Client: My target is a GYD domain-containing protein from bacteria: MAHFLFQWTYTDRAIKAMLDKPQDRAGELRKAVEAFGGKVHQFFFSIGAYDGVAVLEFPDIESCAACNLTLAGAGANRTQLITLLLSPAEGHGAMQTASQTRTGYQPPVGYSWPSVG

The starting minibinder is: SAEENAREDLQNVQRFGELTQGMVQELKQSKDPKRARDIGLFLAKAFAAIVEIHKDSPAAHAEAKRQARDFKKLAKKVLPDDKEIQGILSKALS

In silico complex, binder last:
């Protein structure tokens, strides 16, 4: 199972509809996520760059992508951002792999800063 | 206005169709039967959901059904023995 941070903004039309009829948006998101075999761990409305944030779990990336397409096609969200999350154990494993791997990669030729004089 | 909302609904369904093309191409080209089946099932659920979501917006609903019908034909060619995918799409189109 993979975890994702989901952040969205609503269209003006969606906001007007929700103000006209306050409703259970967490329940609606849960229905969509569960239809693709996922789970909503946390749901919050947010104040700032996004109108909502949720932590989602799906069996795989494809089920997350399919759910995200359905939400986009529903048309209530102006923007949607999906971020794959790593557990602390997964992050630690990635650090170990990076620490033990030599790639030979060089940054672009001429990569330097001029002196601040 | 109702006319602007109807146009927006149709545009959203058209955008949905465009966004699915990557997964549709992956389904067509997949050499792994399990992966093809997983993609086909997820797309079937997504097309069916869009039909239901827009059922009260006539132009958007018609376009959603057209997309679902096209996918149903493709899924029959690529996954001919899958009854679940066909059942999901048949129910949405009924």
């Amino acid at each position: 199972m993979a975890h994702f941070l989901f952040q969205w903004t609503y269209t003006d039309r969606a906001i007007k509809a929700m103000l006209d009829k306050p409703q259970d948006r967490a329940g609606e998101l849960r229905k969509a996520v569960e239809a693709f075999g996922g789970k909503v761990h946390q749901f919050f409305f947010s104040i700032g760059a996004y109108d909502g944030v949720a932590v989602l779990e799906f069996p795989d990336i494809e089920s997350c992508a399919a759910c995200n397409l359905t939400l986009a096609g529903a048309g209530a969200n102006r923007t949607q951002l999906i971020t794959l999350l790593l557990s602390p154990a997964e992050g630690h494993g990635a650090m170990q792999t990076a620490s033990q791997t030599r790639t030979g990669y060089q940054p672009p030729v001429g990569y330097s800063w001029p002196s601040v004089g | 206005s109702a006319e602007e909302n109807a146009r927006e609904d149709l545009q959203n369904v058209q955008r949905f169709g465009e966004l699915t093309q990557g997964m549709v191409q992956e389904l067509k080209q997949s050499k792994d039967p399990k992966r093809a089946r997983d993609i086909g099932l997820f797309l079937a659920k997504a097309f069916a959901a869009i039909v239901e979501i827009h059922k009260d917006s006539p132009a958007a609903h018609a376009e959603a059904k057209r997309q679902a019908r096209d996918f149903k034909k493709l899924a029959k060619k690529v996954l001919p023995d899958d009854k679940e995918i066909q059942g999901i799409l048949s129910k949405a189109l009924s």

How does it sit?

Consultant: The structures and binding effects here are all predictions, so experiments might show otherwise. On binder helix 1, N5, E8 and D9 gather around target R13, N12 meets target G75, and F16 and L19 cover target L69. On helix 2, R35 and F42 meet target E62, K45 lies against target F36, and I50, I53 and H54 line the target's T70, G73 and A74.

Client: With that as the parent sequence, what about E to T at position 8 and F to L at position 16?

Consultant: This mutant scores below the parent. E8 forms a salt bridge with target R13, and F16 rests on target L69 and G73. The mutant cannot be placed reliably, and either the lost charge or the lost ring could be responsible.

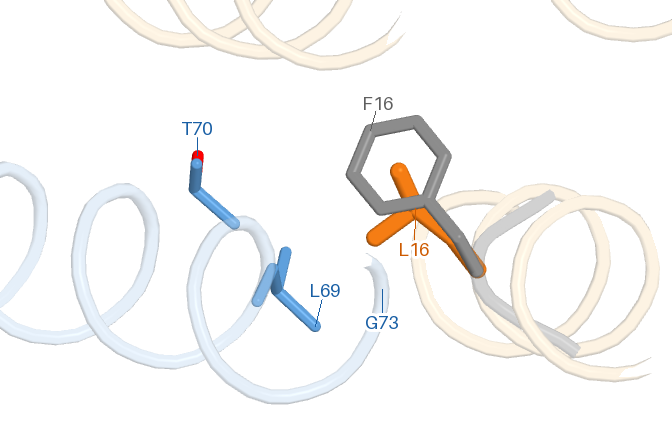
F to L at position 16, overlaid on the parent's pose, with the old side chain gray, the new one orange and target L69, T70 and G73 blue. Dashes in these pictures mark polar contacts in a single prediction; the discussion ignores those that don't recur across predictions.

Client: And E to D at position 8?

Consultant: Predicted affinity is lower. Aspartate keeps the charge but is shorter, so it may reach target R13 less well, though its placement is uncertain.

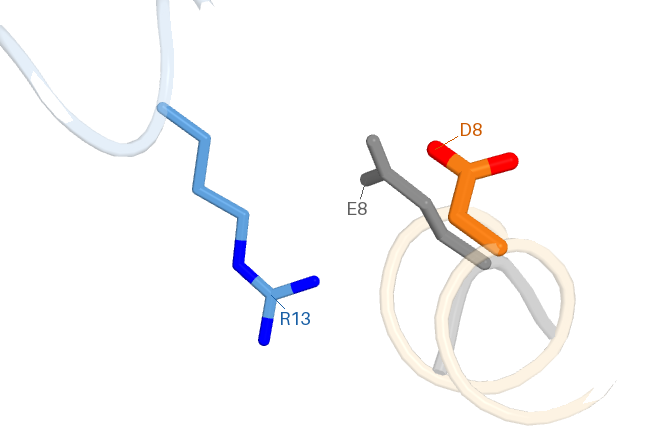
E to D at position 8, beside target R13.

Client: What does N to I at position 5 do?

Consultant: It scores below the parent. N5 lies against target R13, with a backbone hydrogen bond between them. No dependable pose emerges for isoleucine, whose branched, nonpolar side chain may suit this charged spot poorly.

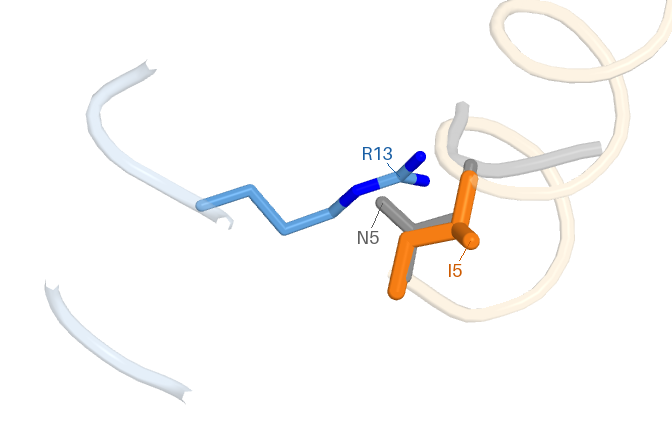
N to I at position 5, beside target R13.

Client: How about N to T at position 5 with A to S at position 49?

Consultant: The pair has lower predicted affinity. In the parent, N5 engages target R13 and A49 grazes target T70. The new contacts are unclear, and neither mutation can be singled out.

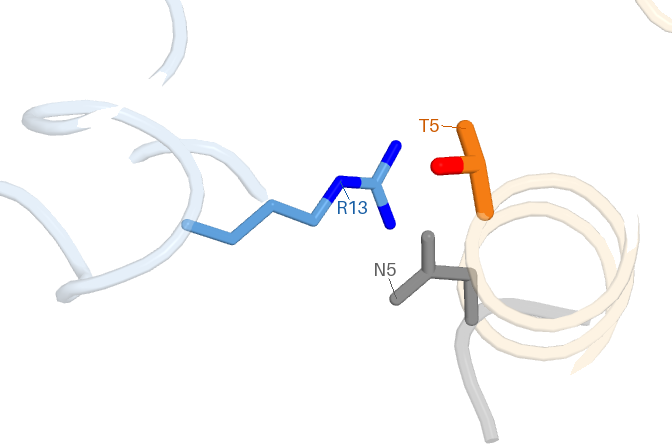
N to T at position 5, with target R13.

Client: T to W at position 20, plus K to D at position 45?

Consultant: That scores below the parent. T20 brushes target L69, while K45 leans on target F36 and hydrogen-bonds to the backbone of target A35. The mutant's pose is unresolved, but aspartate probably cannot replace lysine's reach or hydrogen donation, and tryptophan may crowd the interface.

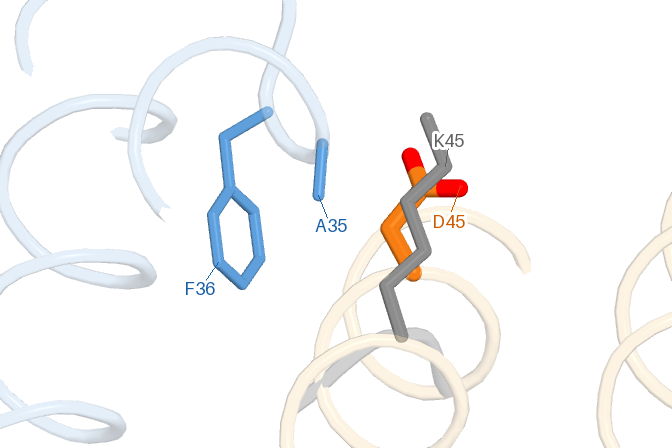
K to D at position 45, near target A35 and F36.

Client: What about L to M at position 19 and A to F at position 46?

Consultant: Predicted affinity is lower. L19 rests on target L69, and A46 lightly touches target F36, A66 and T70. A ring may not fit in alanine's space, though there is no trustworthy pose to check, and methionine could contribute.

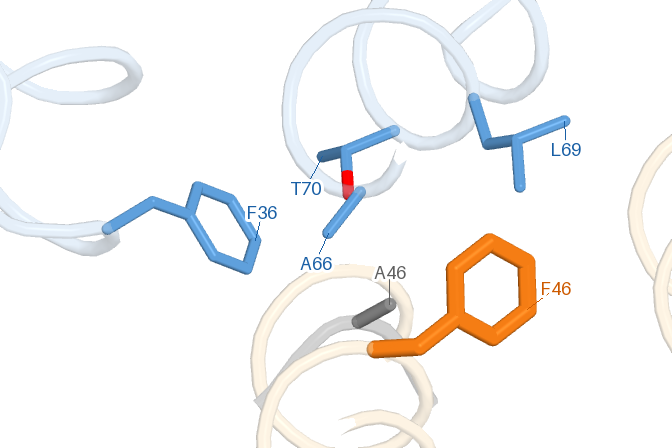
A to F at position 46, among target F36, A66, L69 and T70.

Client: And I to P at position 53?

Consultant: It scores below the parent. I53 sits against target A74. The mutant's arrangement is uncertain, but proline lacks a backbone hydrogen-bond donor and may distort helix 2.

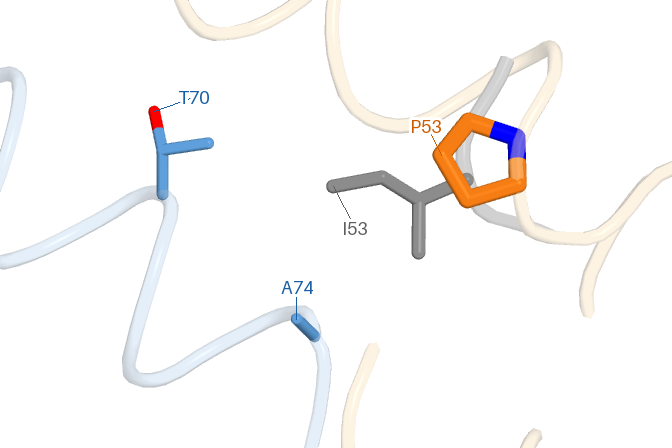
I to P at position 53, overlaid on the parent's pose near target T70 and A74.

Client: R to L at position 35, together with I to L at position 50?

Consultant: Modelled affinity is lower. Leucine cannot reproduce the salt bridge from R35 to target E62, and may fit target T70 and G73 differently from I50. Either could matter, and the model settles on no clear pose.

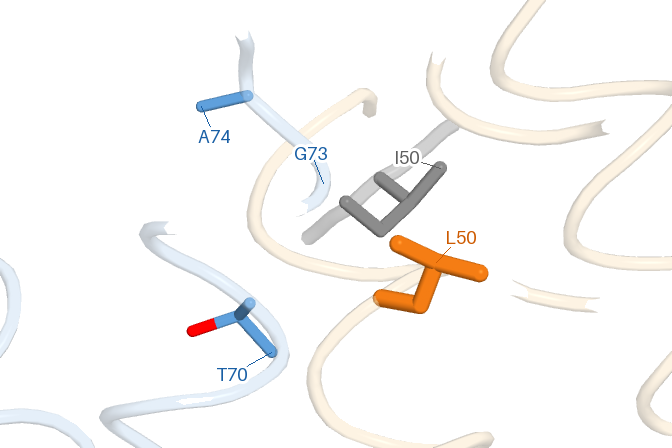
I to L at position 50, facing target T70, G73 and A74.

Client: How does T to R at position 20 fare?

Consultant: It scores below the parent. T20 only skims target L69, and the mutant's contacts are unresolved. Both arginine and the earlier tryptophan are bulky, so room may be limited.

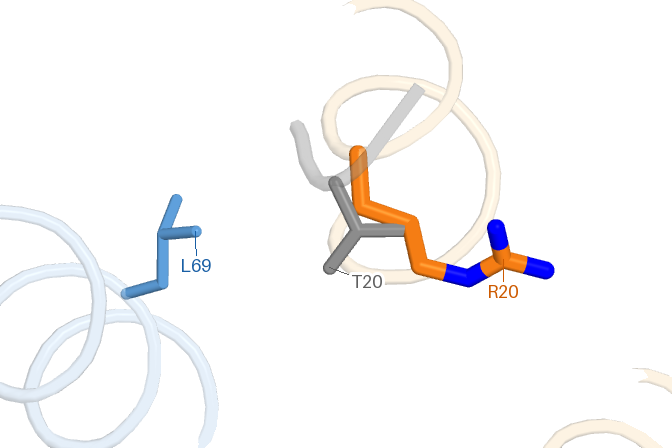
T to R at position 20, overlaid on the parent's pose beside target L69.

Client: And L to D at position 19?

Consultant: Predicted affinity is higher, and this becomes the parent sequence. Leucine presses against target L69, whereas aspartate only grazes it. That contact does not explain the gain, since a nonpolar neighbour would ordinarily favor leucine.

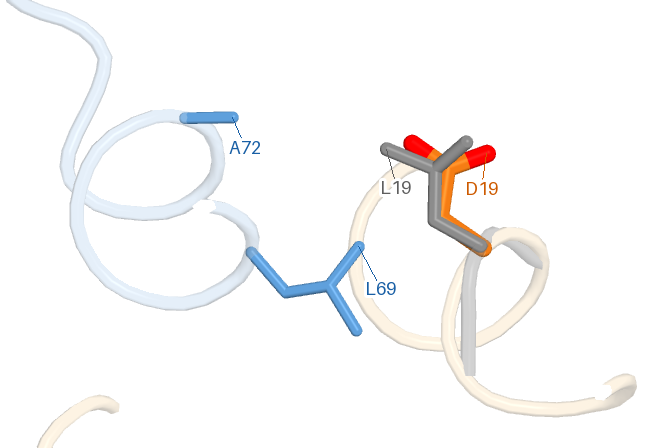
L to D at position 19, near target L69 and A72.

Client: What about I to D at position 50?

Consultant: It scores far below the new parent. I50 covers target T70 and G73, and the mutant has no reliable placement. Burying a charge against that uncharged surface is probably costly.

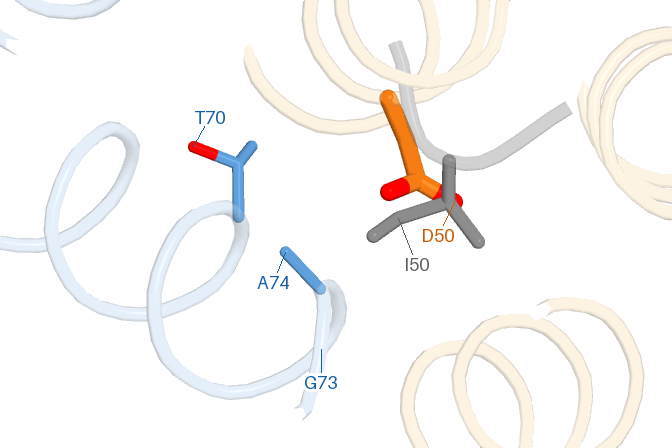
I to D at position 50, facing target T70, G73 and A74.

Client: V to T at position 13?

Consultant: Computed affinity is much lower. V13 has no consistent target contact and the mutant's pose is uncertain, so contacts offer no explanation. The added hydroxyl might disturb the binder's own packing.

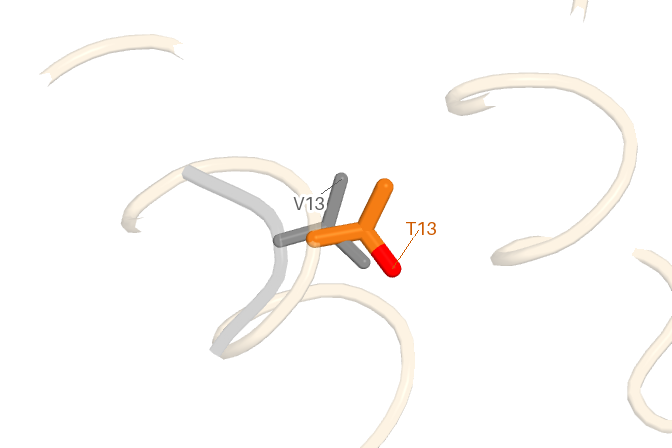
V to T at position 13, with no target residue close enough to draw.

Client: How about L to R at position 41 with K to G at position 83?

Consultant: This mutant scores above the parent, and both mutations carry forward. Neither position 41, in helix 2, nor position 83, in helix 4, steadily touches the target before or after. Elsewhere, binder F42 loses contact with target A66. That gives no clear explanation, and neither mutation can take the credit alone.

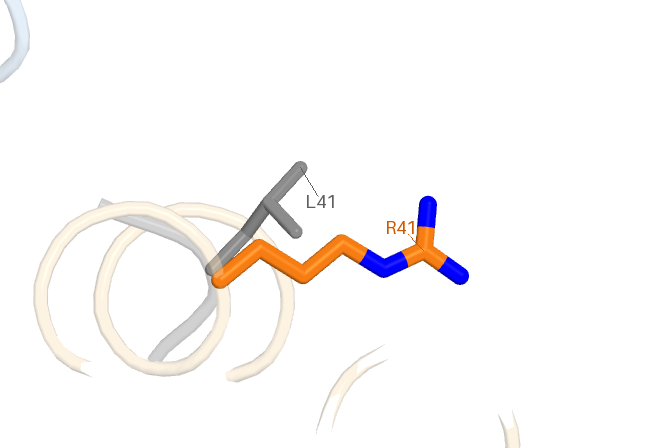
L to R at position 41, with no target residue near enough to show.

Client: D to Y at position 9, plus D to S at position 19?

Consultant: Predicted affinity is far lower. D9 forms a salt bridge with target R13, and in this parent D19 rests against target L69. The mutant cannot be positioned with confidence. Losing the bridge is a plausible cause, but serine may contribute.

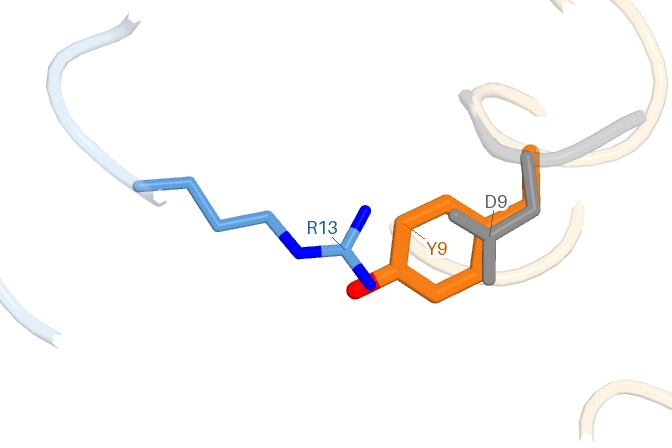
D to Y at position 9, overlaid on the parent's pose beside target R13.

Client: And D to E at position 9 with M to V at position 23?

Consultant: The pair scores far below the parent. The longer glutamate may misalign the bridge to target R13, while valine may fall short of target E62, which M23 reaches. With no dependable pose, both remain possible.

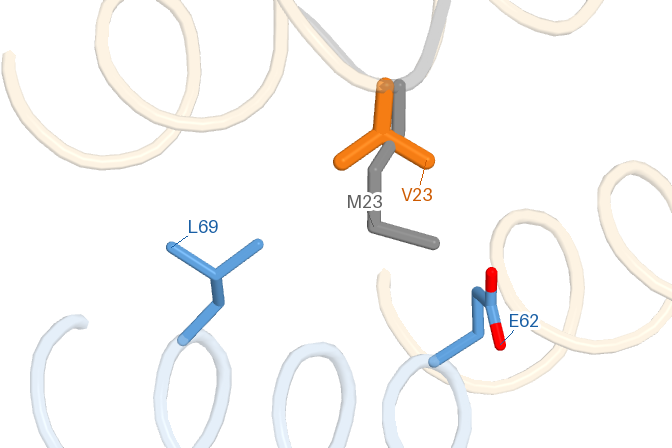
M to V at position 23, overlaid on the parent's pose near target E62 and L69.

Client: What does F to A at position 42 do?

Consultant: It scores above the parent sequence and replaces it. F42 lies against target E62 and S63, whereas alanine just brushes those and target F36 and A66. Removing a bulky ring from a polar patch may let helix 2 settle more comfortably.

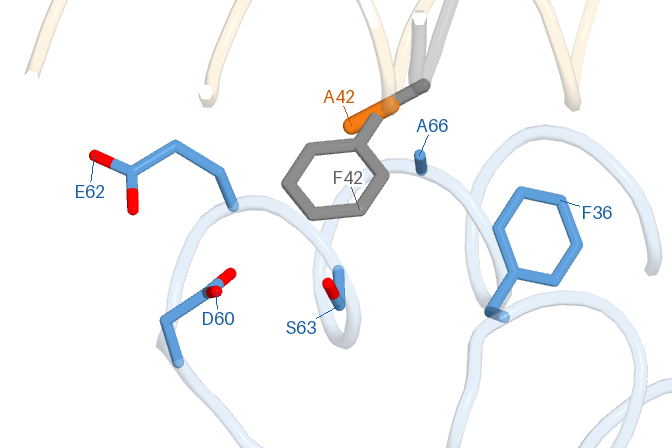
F to A at position 42, among target F36, D60, E62, S63 and A66.

Client: And H to N at position 54?

Consultant: Predicted affinity is lower. H54 hydrogen-bonds to the backbone of target G73 and touches target A74. Asparagine keeps no steady contact, perhaps because it is too short.

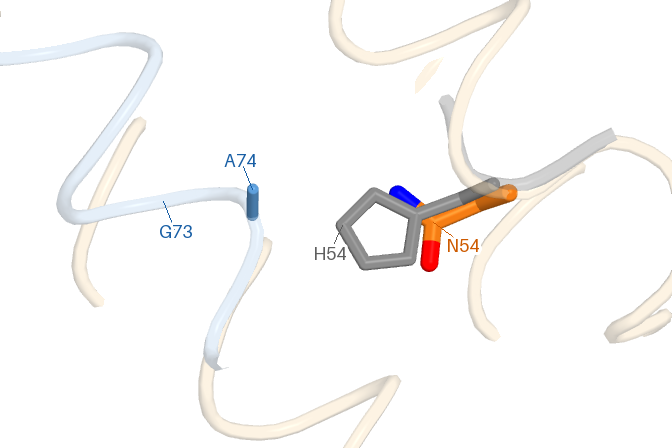
H to N at position 54, near target G73 and A74.

Client: Which design ranks highest overall?

Consultant: The one combining L to D at position 19, L to R at position 41, F to A at position 42 and K to G at position 83. It scores far above the start, with a confidently predicted interface: SAEENAREDLQNVQRFGEDTQGMVQELKQSKDPKRARDIGRALAKAFAAIVEIHKDSPAAHAEAKRQARDFKKLAKKVLPDDGEIQGILSKALS

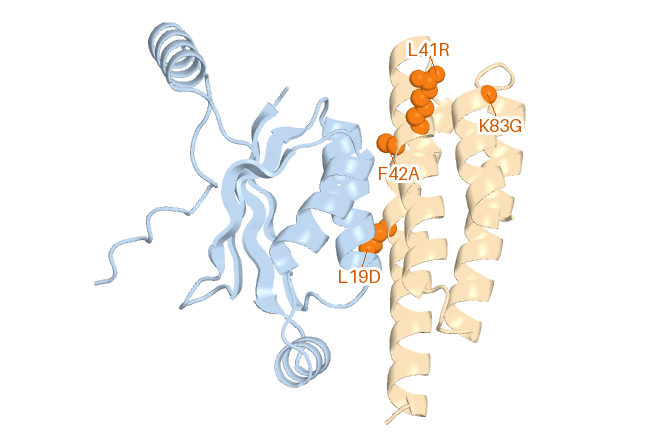
The final complex, with the target pale blue, the binder pale orange and side chains that differ from the start as orange spheres.

Client: So what does this target want from a binder?

Consultant: The predictions favor polar N5 and acidic E8 and D9 around target R13, and basic R35 opposite target E62, with M23 and I39 alongside. They favor nonpolar F16, I50 and I53 over the target stretch from L69 to A74, H54 bonding to its backbone, and long K45 with small A46 against target F36. Alanine is preferred to phenylalanine at position 42, and aspartate to leucine at 19.

On the binder, they argue against an acid at 50, proline at 53, threonine at 13, isoleucine at 5, bulk at 20, and shorter side chains at 8 or 54. The preferences at 9, 16, 23, 35, 45 and 46 are less certain because they come from paired mutations, and the case for I39 rests on its modelled contact alone.